# Mutating a nanobody against a Pseudomonas acyl carrier protein

The target is an acyl carrier protein from an unclassified Pseudomonas, possibly just one domain of it.

Target sequence: MDILSVELEIDRQVICVLAATLFVGRRQVEVESRLVEDLYMDSISMVEVVMALNEMFGIELSESGVEEWKTVKDICILVREMSLMR

Starting nanobody: QVQLVESGGGSVQAGGSLRLSCAASGSTSSIKAYGWFRQAPGKEREGVAALNKVTDSTYYANSVKGRFTVSLDNAKNTVYLQMNSLKPEDTALYYCAAAKRLQVYYLEPENYDYWGQGTQVTVSA

The site spans a helical stretch from target Val6 to Val17, along with Arg26, Glu55 to Gly58 and residues near both chain ends. Every structure and outcome here is computed, so the verdicts reflect predicted interface scores, not measured affinities.

Each trial mutates the running best, initially the starting nanobody. Mutated residues are always the binder's, and the partners they contact are the target's. Numbering is sequential along each chain rather than by an antibody scheme.

## Ser57 to Asp, Tyr59 to Arg, Leu102 to His

In CDR2, Ser57 grazes target Arg12 and Tyr59 hydrogen-bonds to Glu9. In CDR3, Leu102 packs against Gln13, Met56 and Phe57. How do three polar replacements fare?

The variant is far inferior by the score, with no reliable pose. Histidine may suit the greasy Met56 and Phe57 patch poorly, but no mutation is isolated.

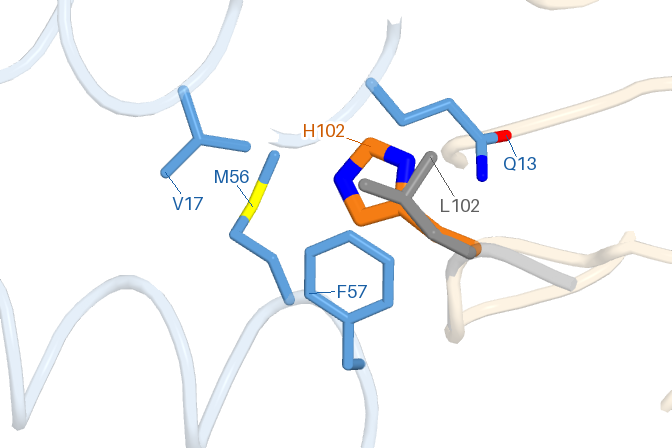
Leu102 to His, laid onto the earlier pose near target Gln13, Val17, Met56 and Phe57, with the old side chain gray, the new orange and the target blue. Each close-up shows one of several predicted models, with close polar atoms joined by dashes; only those that persist from model to model count as bonds in the text.

## Gln103 to Glu

CDR3's Gln103 makes a backbone hydrogen bond to target Gln13. What does adding a charge do?

It leaves the design far inferior, without a dependable pose. Glutamate keeps the same backbone, so the charge itself is the likely trouble.

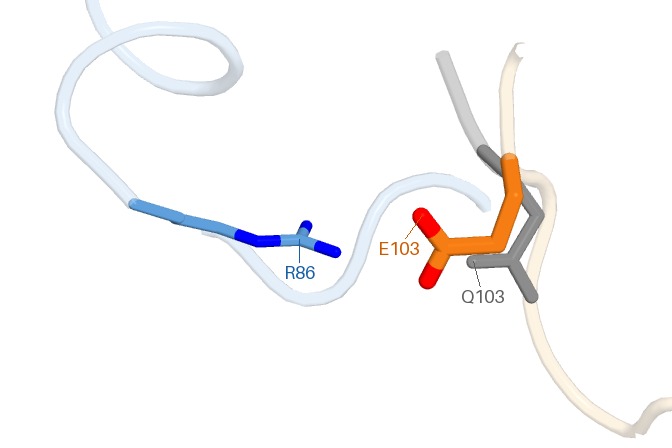
Gln103 to Glu, with target Arg86.

## Thr55 to Ile, Ser57 to Val, Leu102 to Arg

CDR2's Thr55 rests on target Arg12, Gln13 and Cys16, Ser57 brushes Arg12, and Leu102 covers Met56 and Phe57. What follows from this exchange of polar and nonpolar groups?

By the score the result is far inferior, and its placement is uncertain. Burying arginine on a hydrophobic patch could be costly, though the other mutations may contribute.

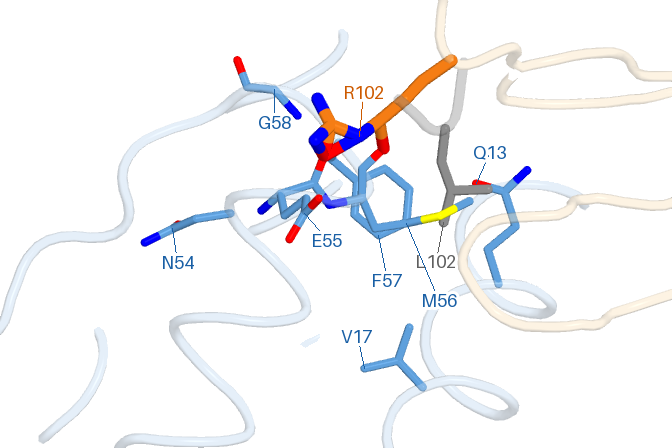
Leu102 to Arg, with target Gln13, Val17 and Asn54 through Gly58.

## Val54 to Pro, Leu102 to Phe, Tyr105 to Met

CDR2's Val54 touches target Met56 and makes a backbone hydrogen bond to Arg26. Leu102 also touches Met56, while CDR3's Tyr105 lies against Met1 and Val6. Are these hydrophobic side chains interchangeable?

This set is far inferior and yields no trustworthy pose. Proline might distort CDR2, or phenylalanine might crowd its site.

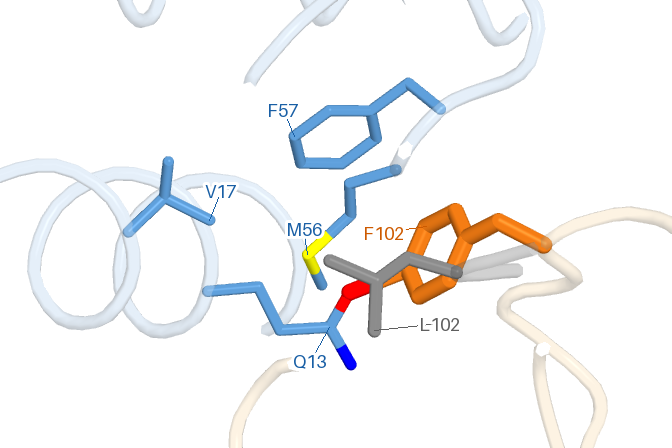
Leu102 to Phe, with target Gln13, Val17, Met56 and Phe57.

## Lys32 to Asn, Thr55 to Met, Tyr59 to Thr

CDR1's Lys32 forms a salt bridge with target Glu55, Thr55 sits against the helix around Gln13, and Tyr59 bonds to Glu9. How does changing all three compare?

The score marks it far inferior, and no clear pose emerges. Giving up both partners of the target's glutamates is a plausible cause.

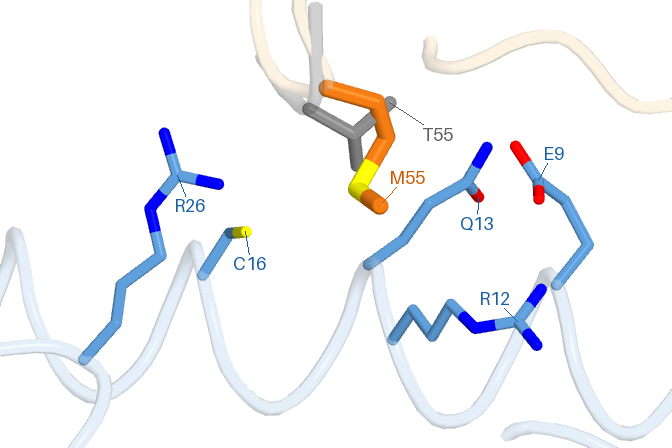
Thr55 to Met, with target Glu9, Arg12, Gln13, Cys16 and Arg26.

## Gln103 to Leu

Gln103 reaches target Gln13 through a backbone hydrogen bond. What happens with a nonpolar side chain here?

The design is superior by the score and becomes the running best. Leu103 hardly meets Gln13. Binder Ser57 gains a hydrogen bond to Glu9 and Val104 reaches Ser83, while the Lys32 salt bridge and some packing on Met1 and Val6 disappear. These contacts do not explain the gain, though leucine may favor a useful loop shape that glutamate does not.

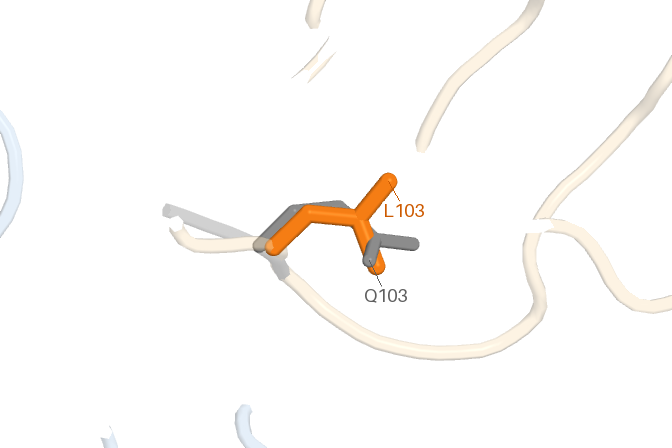
Gln103 to Leu, with no target residue close enough to draw.

## Tyr59 to Asn

Tyr59 both packs against and hydrogen-bonds to target Glu9. Can a small amide do that job?

The variant proves far inferior, with no credible pose. Asparagine can donate a hydrogen bond but probably lacks the reach.

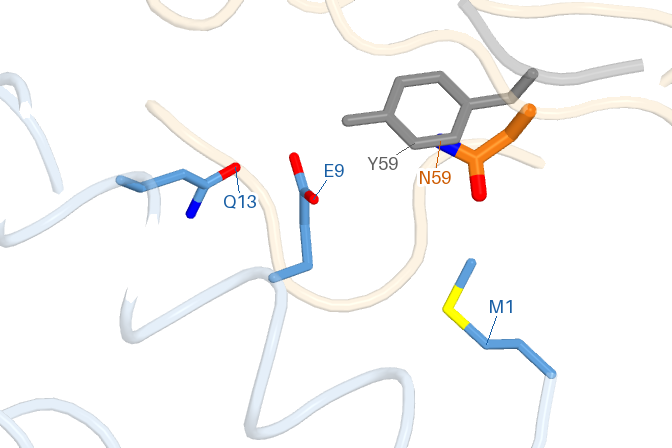
Tyr59 to Asn, with target Met1, Glu9 and Gln13.

## Asn52 to Ala, Tyr59 to Lys, Arg101 to Met

CDR2's Asn52 hydrogen-bonds to target Gln13, and Tyr59 to Glu9. CDR3's Arg101 lies on Phe57 and Gly58, near the like-charged Arg86. How does this combination rank?

It is far inferior by the score and cannot be placed reliably. Any relief from repulsion may be outweighed by disturbing two hydrogen bonds.

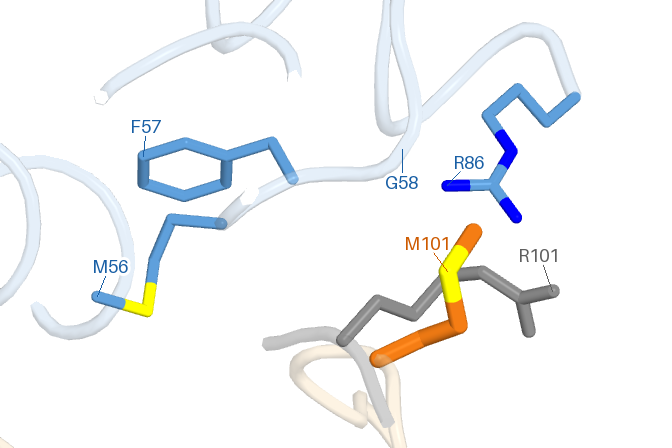
Arg101 to Met, with target Met56, Phe57, Gly58 and Arg86.

## Tyr59 to His

Tyr59 presents its ring and hydroxyl to target Glu9. Will another polar ring serve?

Histidine is inferior by the score. It packs on Met1 instead, and binder Asn52 and Thr55 take up hydrogen bonds to Glu9. Like asparagine, it seems too short to replace tyrosine.

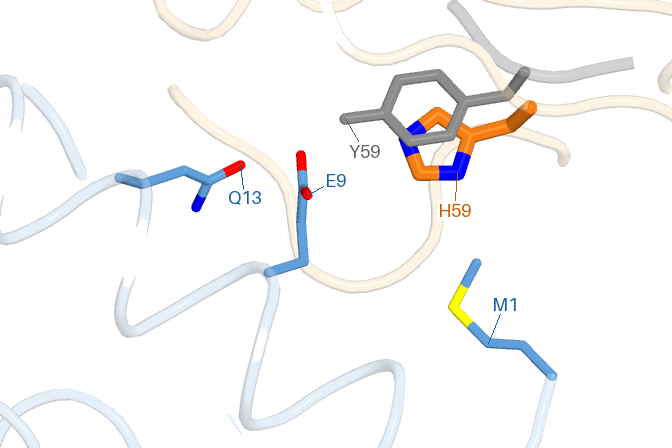
Tyr59 to His, with target Met1, Glu9 and Gln13.

## Arg101 to Tyr

Arg101 packs on target Phe57 and Gly58, close to Arg86. What does a neutral aromatic residue change?

The score rates it superior, making this the running best. Tyr101 keeps the packing without the charge repulsion, which probably explains the gain. Nearby, binder Leu103 forms a backbone hydrogen bond to Gln13, and Tyr106 packs against that same residue.

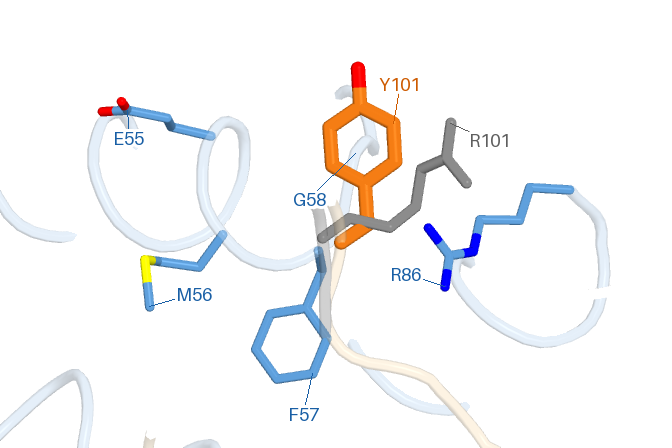
Arg101 to Tyr, with target Glu55 through Gly58 and Arg86.

## Leu102 to Tyr, Val104 to Phe, Tyr106 to Val

Within CDR3, Leu102 covers target Gln13, Met56 and Phe57, Val104 touches Ile10, Ser83 and Leu84, and Tyr106 hydrogen-bonds to Gln13. What comes of redistributing the aromatic rings?

A far inferior design results, and the pose shifts. Tyr102 reaches Glu9 and Phe104 contacts Val6, Glu9, Ile10 and Phe57, but Val106 holds no lasting contact. CDR2 loses its hydrogen bonds to Gln13 and Arg26, so the added packing apparently comes at the expense of existing anchors.

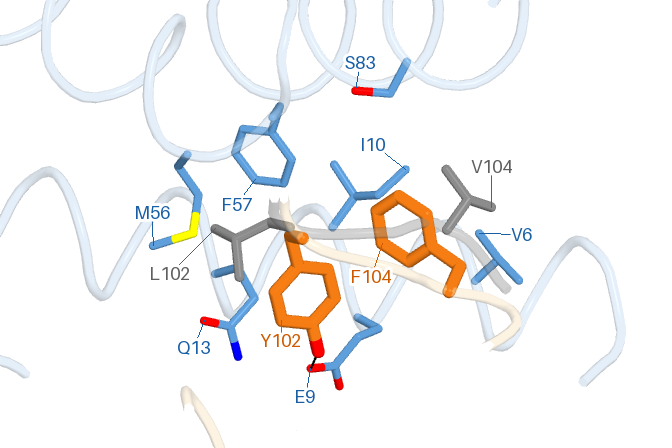
Leu102 to Tyr and Val104 to Phe, with target Val6, Glu9, Ile10, Gln13, Met56, Phe57 and Ser83.

## Ser57 to Arg, Thr58 to Ile, Tyr105 to Asp

Ser57 now hydrogen-bonds to target Arg12, its neighbor Thr58 has no steady partner, and Tyr105 touches Val6. How do these three mutations perform?

Together they are superior by the score, and all enter the running best. Arg57 packs on Arg12 despite their like charges, Ile58 makes no steady contact, and Asp105 touches Met1. Binder Tyr106 gains packing on Glu9, while Val104 leaves Ser83 and Leu84. This trial cannot apportion the credit.

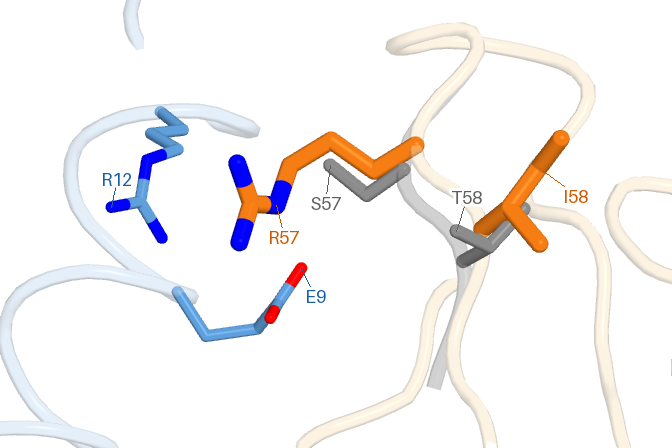
Ser57 to Arg and Thr58 to Ile, with target Glu9 and Arg12.

## Arg57 to Ser

Arg57 lies against target Arg12, placing two positive charges together. What does restoring serine do?

The reversion is inferior by the score. Ser57 only skims Arg12, although binder Thr55 picks up contact there. Arginine therefore helps in this background, perhaps because its packing outweighs the repulsion.

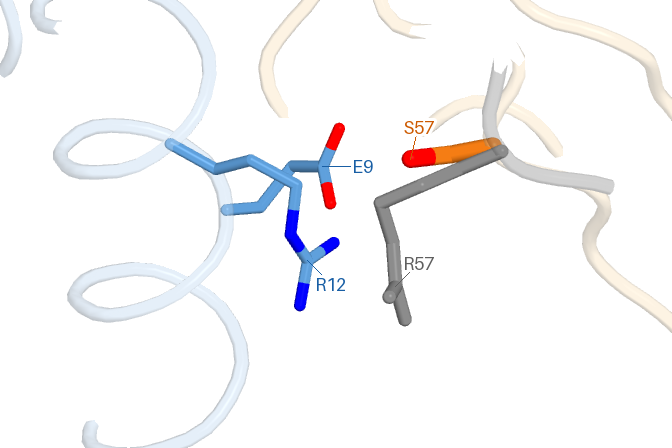
Arg57 to Ser, with target Glu9 and Arg12.

## Tyr101 to Val, Leu102 to Val, Tyr106 to Gly

Tyr101 and Leu102 together cover target Met56 to Gly58, while Tyr106 contacts Glu9 and Gln13. How does CDR3 fare with smaller residues?

It comes out far inferior, with no convincing pose. Shrinking all three probably removes too much contact surface.

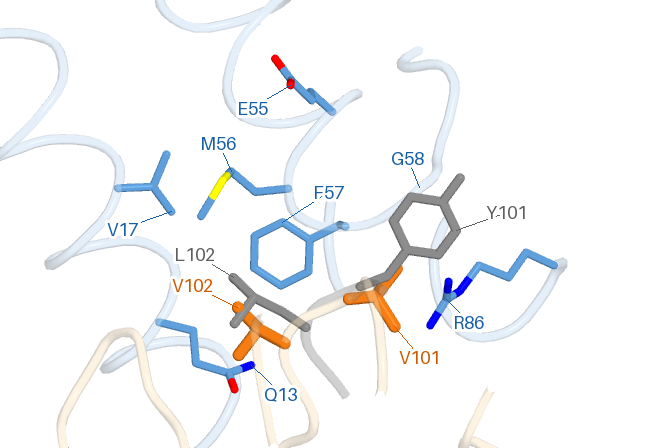
Leu102 to Val and Tyr101 to Val, laid onto the earlier pose, with target Gln13, Val17, Glu55 through Gly58 and Arg86.

## Tyr101 to Val

Tyr101 rests on target Phe57 and Gly58. What is the effect of this mutation alone?

By itself it is far inferior by the score, again without a reliable pose. Valine is neutral but presumably too short to cover the surface that both arginine and tyrosine reach.

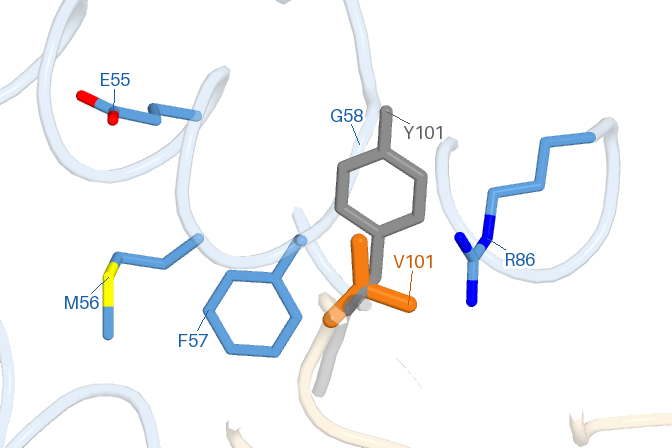
Tyr101 to Val, laid onto the earlier pose, with target Glu55 through Gly58 and Arg86.

## Tyr106 to Leu

Tyr106 packs on target Glu9 and Gln13 and hydrogen-bonds to the latter. Can leucine stand in?

The score places it far inferior. Leu106 keeps no steady contact, and new salt bridges from binder Lys32 to Glu55 and Asp56 to Arg26 do not compensate. This polar spot appears to need tyrosine's reach and hydrogen bonding.

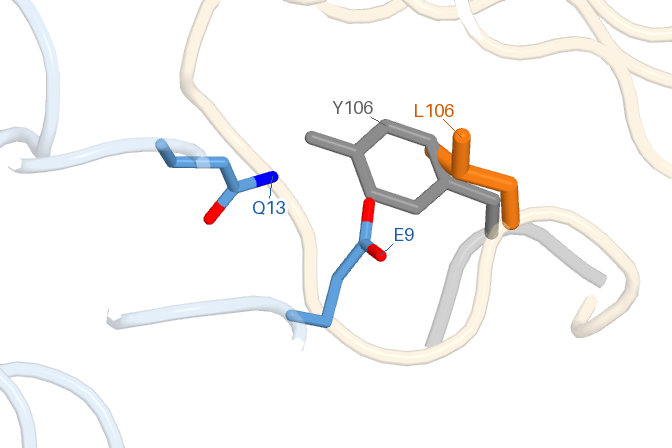
Tyr106 to Leu, with target Glu9 and Gln13.

## The resulting design and what the target wants

The overall best carries Ser57 to Arg, Thr58 to Ile, Arg101 to Tyr, Gln103 to Leu and Tyr105 to Asp. It is far superior to the start by the score, with a confidently predicted interface.

Final sequence: QVQLVESGGGSVQAGGSLRLSCAASGSTSSIKAYGWFRQAPGKEREGVAALNKVTDRIYYANSVKGRFTVSLDNAKNTVYLQMNSLKPEDTALYYCAAAKYLLVDYLEPENYDYWGQGTQVTVSA

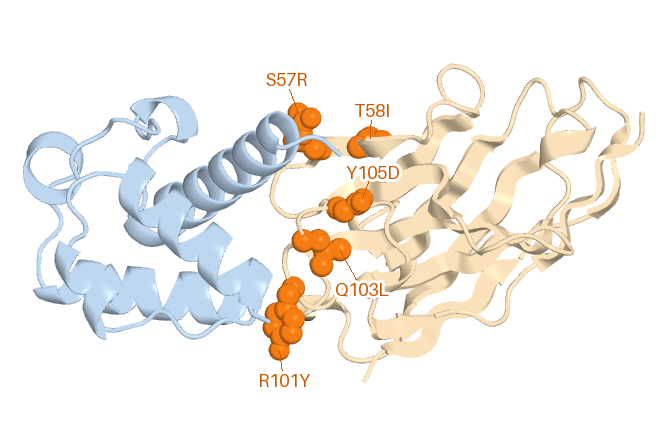
The final complex, with the target pale blue, the binder pale orange and the side chains that differ from the start as orange spheres.

The predictions favor a binder that surrounds target Glu9 and Gln13 with hydrogen bonds and packing, using tyrosines at binder positions 59 and 106, supported by Asn52. On target Met56 to Gly58, they favor a large neutral ring at binder position 101 beside Leu102, whose backbone also bonds to Met56. Every variant replacing Leu102 is far inferior, though none changes it alone. Binder Val54, Thr55 and Val104 complete the packing, on Met56, Cys16 and Ile10 respectively.

At the edges, the predictions prefer leucine at binder position 103 and arginine over serine at 57. They argue against shortening the tyrosines at 59, 101 and 106, putting glutamate at 103, or keeping a positive charge at 101 beside target Arg86.